Antibody variants against a PRD domain-containing protein

A leucine on a short helix, with glutamate-rich loops on either side, is the most distinctive residue of this site on a PRD domain-containing protein from Enterobacterales. The binder was an antibody Fv, and each variant was made from, and compared with, the running best. All structures and binding effects described here were inferred by computation, and none was observed experimentally.

Target sequence: MAFIRTLLEGRNITPNAVQEQMLTSHVRAMAHRSLTGEPLPEVEESLFEEISADSLEMAKAVVEQFGNLPVEEAWLLSVHFEVAKDNL

Starting design: VH: EVQLVQSGAEVKKPGESLKISCKGSGYTFTDYDLHWVRQAPGQRLEWMGSIKPKTGETAYNQKFKDRFVFSLDTSVSTAYLQISSLKAEDTAVYYCARKHLLAIGYWGQGTTVTVSS VL: DIQMTQSPSSVSASVGDRVTITCSASQGVYKFLNWYQQKPGKAPKLLIYHAGILHSGVPSRFSGSGSGTDFTLTISSLQPEDFATYYCQYFGAYTSTFGGGTKLEIK

Antibody residues are marked heavy or light and numbered sequentially along each chain; unmarked residues belong to the target. At the start, the heavy chain faced Glu49 and Glu50, both chains enclosed the helical leucine, Leu47, and light CDR-L2 lay against Val18, His80 and Val83.

1. Serine in place of light Phe32 (CDR-L1), with aspartate in place of light Ile53 (CDR-L2), left predicted binding about the same, and the starting design was retained. The small serine gave up the ring's packing on Val43 and Leu47, while the aspartate touched Met22 instead of His80 and Val83. Heavy Leu101 gained contact with Val79 and Val83, and other contacts shifted, which may have offset the losses.

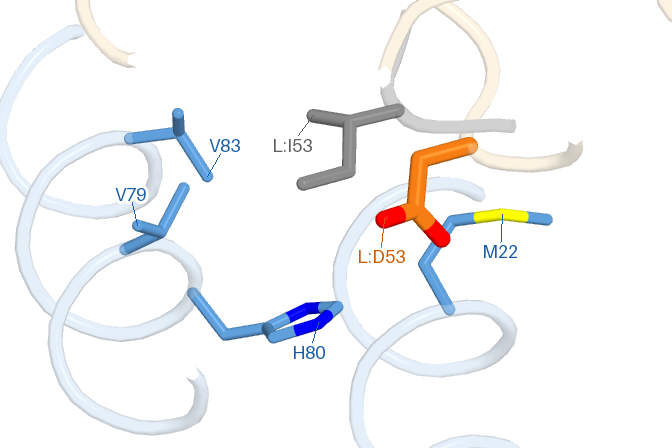
Aspartate in place of light Ile53 near Met22, His80 and Val83, with the old side chain gray, the new one orange and target residues blue. The close-ups each come from a single predicted structure, whose polar contacts are dashed; the text follows the consensus of the predictions, so the two can differ.

2. Lysine in place of light Tyr94 (CDR-L3) had an essentially neutral predicted effect and was not kept. The tyrosine had rested on Glu44, whereas the lysine, despite its complementary charge, found no lasting partner. The tyrosine's contact therefore seemed to contribute little.

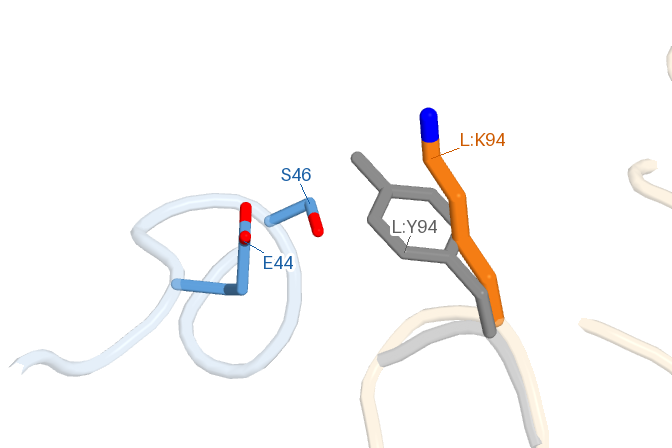
Lysine in place of light Tyr94, with Glu44 and Ser46.

3. With arginine in place of heavy Lys99 (CDR-H3) and methionine in place of light Tyr30 (CDR-L1), the variant was predicted to bind more tightly and became the running best. Arginine preserved the lysine's hydrogen bond to the Leu47 backbone and its salt bridge to Glu50, adding packing on Glu50 and a salt bridge to Glu49. Its broad guanidinium group can engage neighbouring carboxylates together, which plausibly suited this loop. Methionine stayed on Pro41 and exchanged Leu76 for Val43. Neither replacement was tested alone, so the gain belongs to the pair.

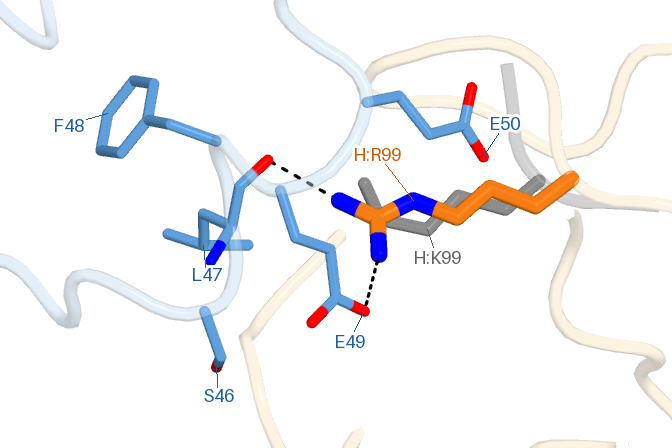
Arginine in place of heavy Lys99, with Leu47, Glu49 and Glu50.

4. Tyrosines in place of light Phe32 and light Leu54 (CDR-L2) made predicted binding weaker, and both were discarded. The phenylalanine had packed on Val43, Leu47 and Phe48, but its replacement held only Leu47. Light Tyr54 reached Val18, where the leucine no longer had a stable contact. The added hydroxyl at light 32 may have fitted the nonpolar patch poorly, although the earlier tolerance of serine argues against a strict need for phenylalanine.

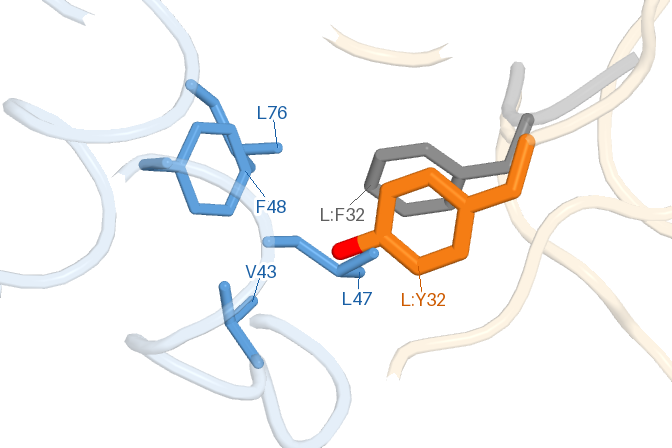
Tyrosine in place of light Phe32, with Val43, Leu47, Phe48 and Leu76.

5. Proline in place of light Ile53 underperformed in silico and was dropped. Both residues packed on Met22 and Val83, so the contacts did not explain the decline. Proline restricts the backbone and lacks an amide hydrogen, and it may have strained CDR-L2.

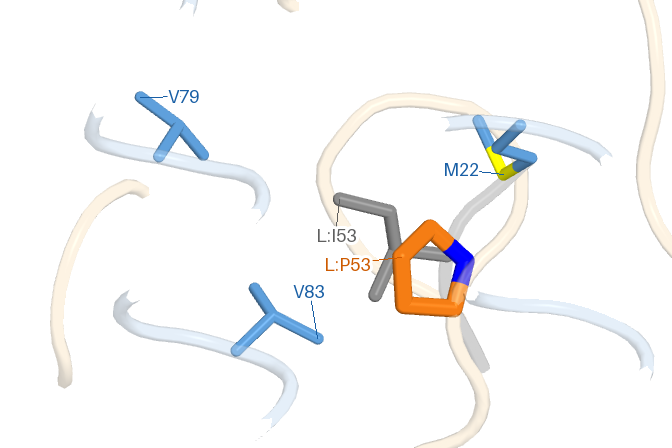
Proline in place of light Ile53, with Met22, Val79 and Val83.

6. The next variant carried tyrosine in place of heavy Leu102 (CDR-H3), prolines in place of light Ile53 and light Ala93 (CDR-L3), and isoleucine in place of light Tyr94. It was far inferior by the score and was set aside. No reliable complex was modelled, leaving its contacts unknown. Previously, heavy Leu102 had packed on Leu47 and Val79, and light Ala93 on Glu44 and Leu47. Crowding there or stiffened loops could have contributed, but only the proline at light 53 had been shown to be unfavourable alone.

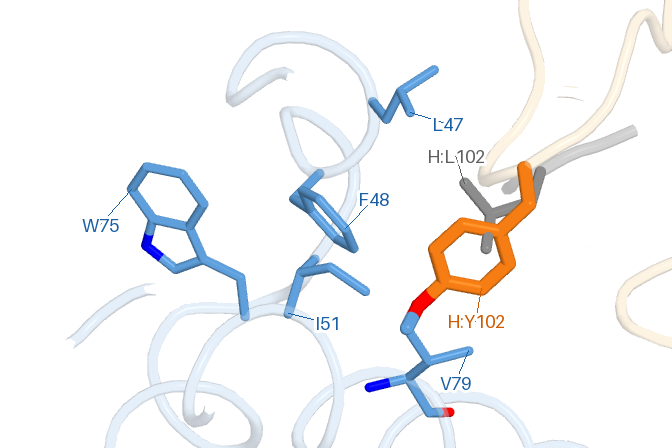
Tyrosine in place of heavy Leu102, with Leu47, Phe48, Ile51, Trp75 and Val79.

7. For isoleucine in place of heavy Lys52 (CDR-H2) with valine in place of light Tyr94, the predicted effect was strongly negative, and the running best stood. The variant could not be placed on the target with confidence. Isoleucine cannot form the lysine's salt bridge to Glu49, and it left heavy Asp33 (CDR-H1), already close to that glutamate, with less positive charge nearby. Since the tyrosine on Glu44 had seemed dispensable, the lost lysine was the likelier cause, though valine was not tested separately.

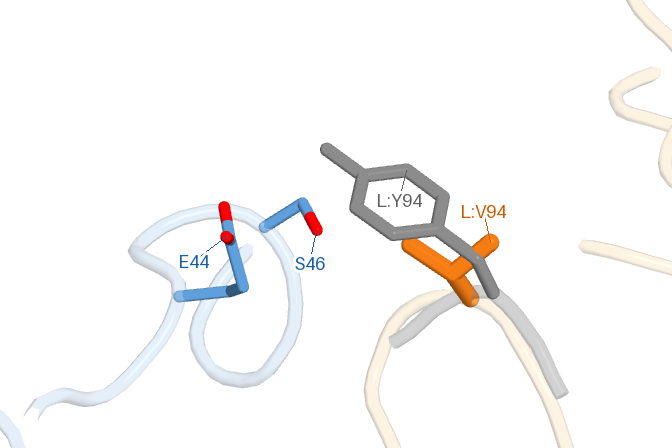
Valine in place of light Tyr94 near Glu44 and Ser46, with the variant laid onto the earlier design's pose.

8. Aspartate in place of heavy Tyr32 (CDR-H1), histidine in place of light Met30, tyrosine in place of light Phe32 and arginine in place of light Tyr94 together gave much weaker predicted binding. None was kept, and the model offered no trustworthy arrangement of the complex. Heavy Tyr32 had packed on Glu50, which an aspartate would be expected to repel. The CDR-L1 replacements also brought polar groups to residues that had covered Pro41, Val43, Leu47 and Phe48. These possible costs could not be separated.

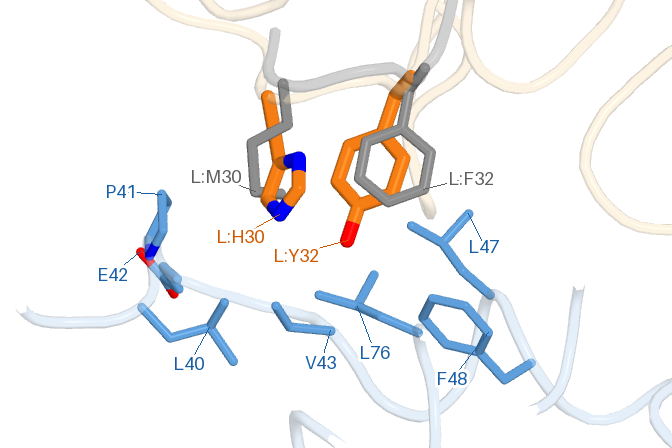
Tyrosine in place of light Phe32 and histidine in place of light Met30, with Pro41, Val43, Leu47 and Phe48.

9. Phenylalanine in place of light Ile53 outperformed the running best in silico and succeeded it. The ring retained the isoleucine's contacts with Met22 and Val83 and extended to Gln19 and His80. As the sole replacement, it accounted for the gain, probably because a broad, flat side chain covered more of the adjoining helical surfaces.

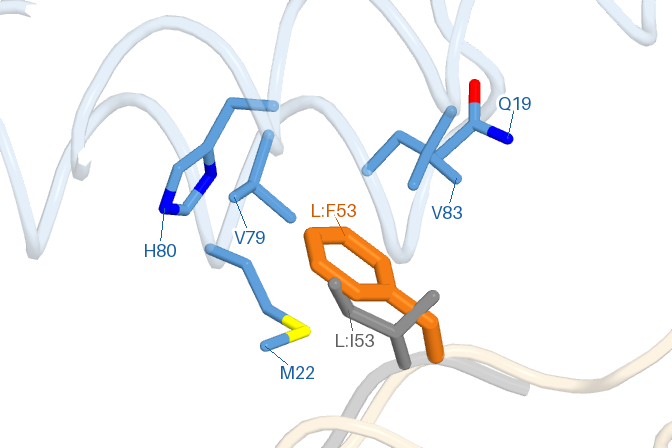
Phenylalanine in place of light Ile53, with Gln19, Met22, His80 and Val83.

10. Serine in place of heavy Tyr32, phenylalanine in place of heavy Leu101 (CDR-H3), and leucines in place of light Phe91 (CDR-L3) and light Tyr94 were predicted to make the antibody bind more weakly, and were not adopted. Heavy Phe101 kept the backbone hydrogen bond to Glu50 but packed on Ile51, Val79 and Glu82 instead. Glu50 also lost the heavy Tyr32 ring and the heavy Arg99 salt bridge. Light Leu91 only grazed Leu47, and light Leu94 lost the tyrosine's hold on Glu44, which by then included a hydrogen bond. The new packing apparently could not repay these losses.

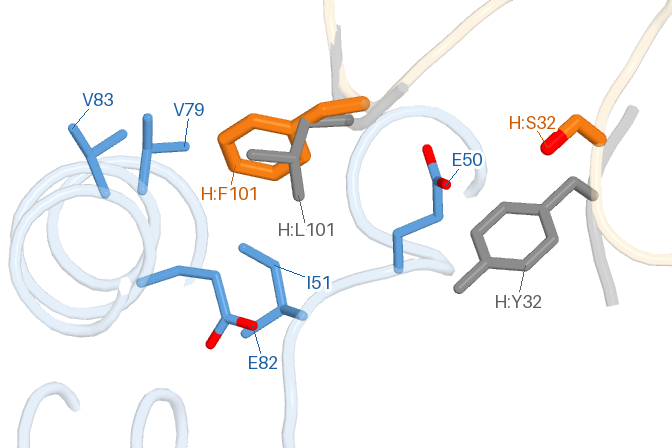
Phenylalanine in place of heavy Leu101 and serine in place of heavy Tyr32, with Glu50, Ile51, Val79 and Glu82.

11. A variant with valine in place of heavy Leu101, phenylalanine in place of heavy Leu102, serine in place of light Gly52 (CDR-L2) and valine in place of light Phe53 underperformed badly in silico and was abandoned. Heavy Phe102 added Phe48 and Ile51 to the leucine's partners, but heavy Val101 kept only its backbone bond to Glu50, and light Val53 touched only Val83. Light 52 remained marginal to the interface. The shorter valines may have cost more than the larger ring supplied, or the ring itself may have fitted poorly.

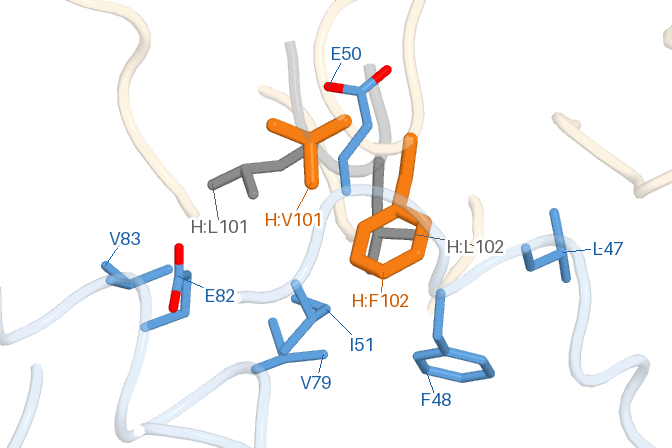
Phenylalanine in place of heavy Leu102 and valine in place of heavy Leu101, with Leu47, Phe48, Glu50, Ile51 and Val79.

12. Asparagine in place of heavy Leu101 had a negative predicted effect, so the leucine stayed. The hydrogen bond to Glu50 survived, being made by the backbone, but side-chain packing on that residue disappeared. The short, neutral amide apparently offered nothing in exchange.

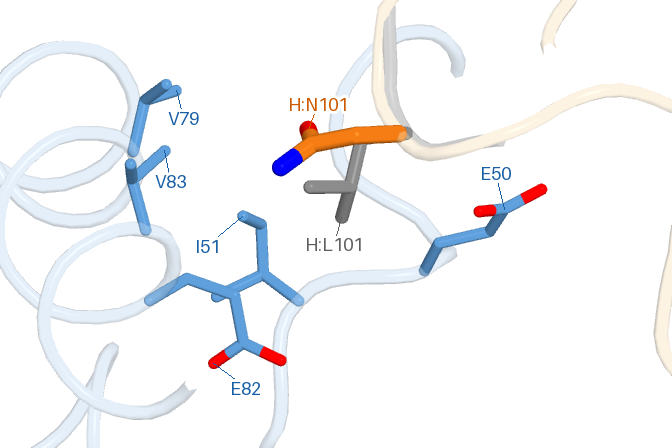
Asparagine in place of heavy Leu101, with Glu50, Glu82 and Val83.

13. Predicted binding was far weaker with serine in place of heavy Arg99 and phenylalanine in place of heavy Leu101, and the running best was unchanged. Serine reached neither the Leu47 backbone nor Glu50. The phenylalanine lay against Ile51, Val79, Glu82 and Leu88, without the backbone bond to Glu50. Heavy Tyr32 and heavy Lys52 also lost Glu50 and Glu49, respectively. Because heavy Phe101 had kept its backbone bond in variant 10, this wider release suggested that the arginine anchored the heavy chain on the acidic loop.

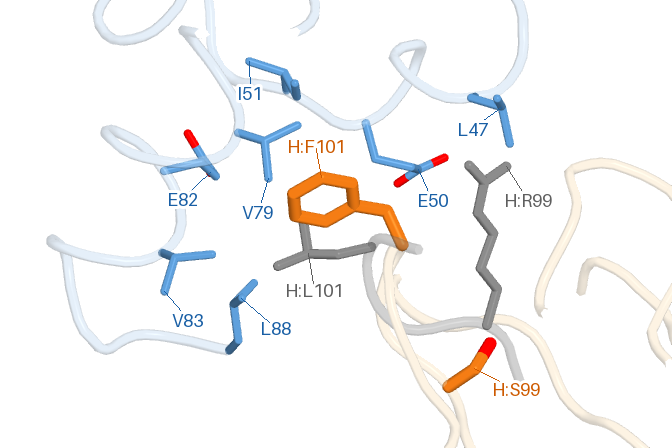
Phenylalanine in place of heavy Leu101 and serine in place of heavy Arg99, with Leu47, Glu50, Ile51, Val79, Glu82 and Leu88.

14. Valine in place of light Phe91 was inferior by the score and was not carried forward. The ring had packed on Leu47, which valine, like leucine before it, scarcely reached. Heavy Arg99 gained a hydrogen bond to the Ser46 backbone, but this evidently did not compensate for the lost nonpolar cover.

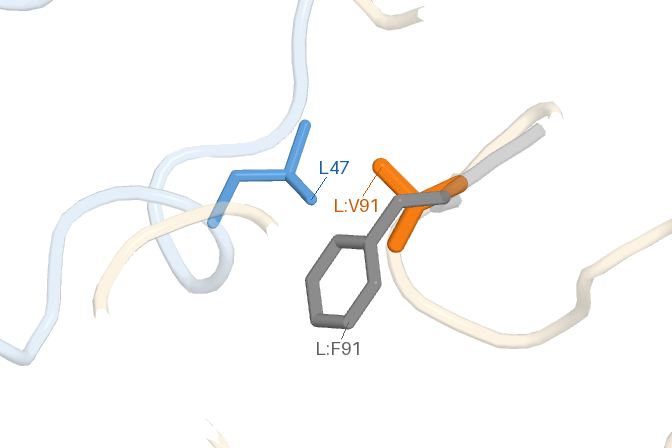
Valine in place of light Phe91, with Leu47.

15. Arginines in place of heavy His100 (CDR-H3), heavy Leu101 and light Tyr94, with phenylalanine in place of light Tyr49 (framework), gave stronger predicted binding and a new running best. The histidine had only brushed Glu50, whereas both new heavy arginines formed salt bridges to Asp86. Heavy Arg101 lost the leucine's packing but kept the backbone bond to Glu50, and heavy Arg99 gained a bond to the Ser46 backbone. Light Phe49 packed on Val83 as before, and light Arg94 let go of Glu44. Long, positive side chains reaching Asp86 were the most plausible source of the gain, although no replacement was isolated.

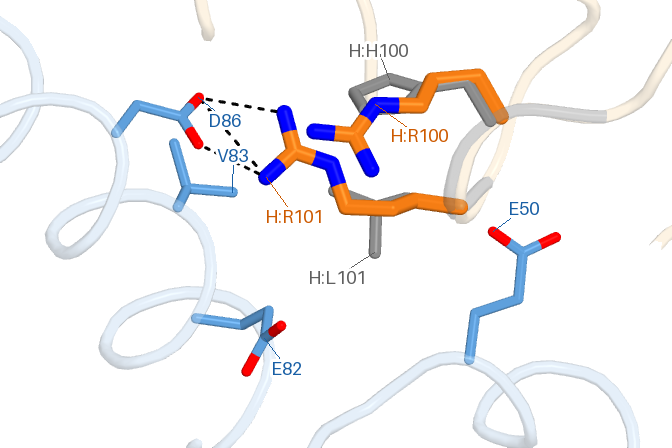
Arginines in place of heavy Leu101 and heavy His100, with Glu50, Glu82, Val83 and Asp86.

16. With methionine in place of heavy Tyr32 and valine in place of heavy Leu102, the antibody was predicted to bind much more weakly, and neither was retained. Methionine still packed on Glu50, but the shorter valine lost Val79 and made only glancing contact with Leu47. Heavy Arg99 also lost its Ser46 bond, its Glu49 salt bridge and its packing on Glu50. Underfilling at heavy 102 may have unsettled CDR-H3, though a role for the methionine could not be excluded.

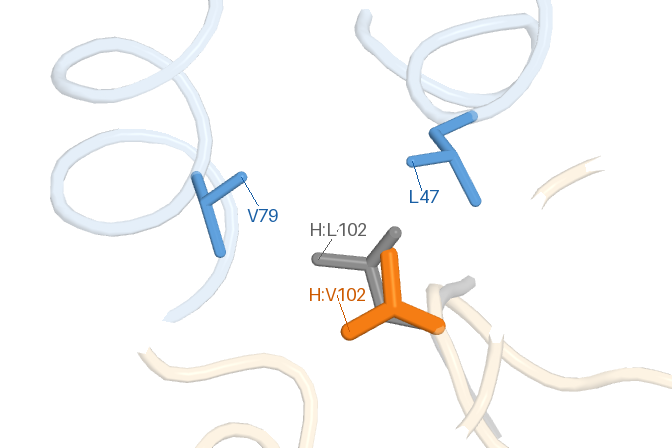
Valine in place of heavy Leu102, with Leu47 and Val79.

The best design overall was variant 15, which combined its own replacements with those of variants 3 and 9. It was far superior to the starting design by the score, and its interface was modelled with confidence.

Final design: VH: EVQLVQSGAEVKKPGESLKISCKGSGYTFTDYDLHWVRQAPGQRLEWMGSIKPKTGETAYNQKFKDRFVFSLDTSVSTAYLQISSLKAEDTAVYYCARRRRLAIGYWGQGTTVTVSS VL: DIQMTQSPSSVSASVGDRVTITCSASQGVMKFLNWYQQKPGKAPKLLIFHAGFLHSGVPSRFSGSGSGTDFTLTISSLQPEDFATYYCQYFGARTSTFGGGTKLEIK

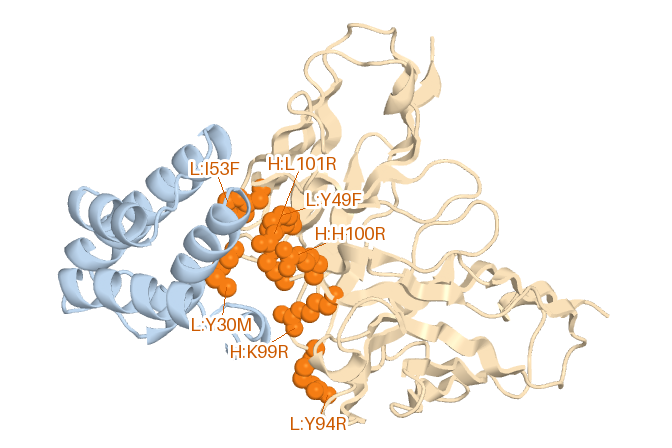
The whole final complex, with the target pale blue, the binder pale orange and side chains that differ from the start as orange spheres.

The predictions favoured a binder that surrounds Leu47 with nonpolar side chains and meets the nearby acids with positive charge. The nonpolar contacts were carried by phenylalanine at light 91 on Leu47, leucine at heavy 102 on Leu47 and Val79, and phenylalanine at light 53 across Gln19, Met22, His80 and Val83. Light Met30 and light Phe32 covered the surface around Val43, though the evidence for them was less direct. On the acidic side, the favoured arrangement had arginine at heavy 99 and lysine at heavy 52 against the Glu49–Glu50 loop, tyrosine at heavy 32 on Glu50, and arginines at heavy 100 and 101 reaching Asp86. Light 94 did not appear to need a target contact.

Single replacements argued against proline at light 53, valine at light 91 and asparagine at heavy 101. Combined replacements cautioned, less conclusively, against removing positive charge at heavy 52 or 99, placing an acid beside Glu50, using tyrosine at light 32, and making heavy 102 either smaller or bulkier.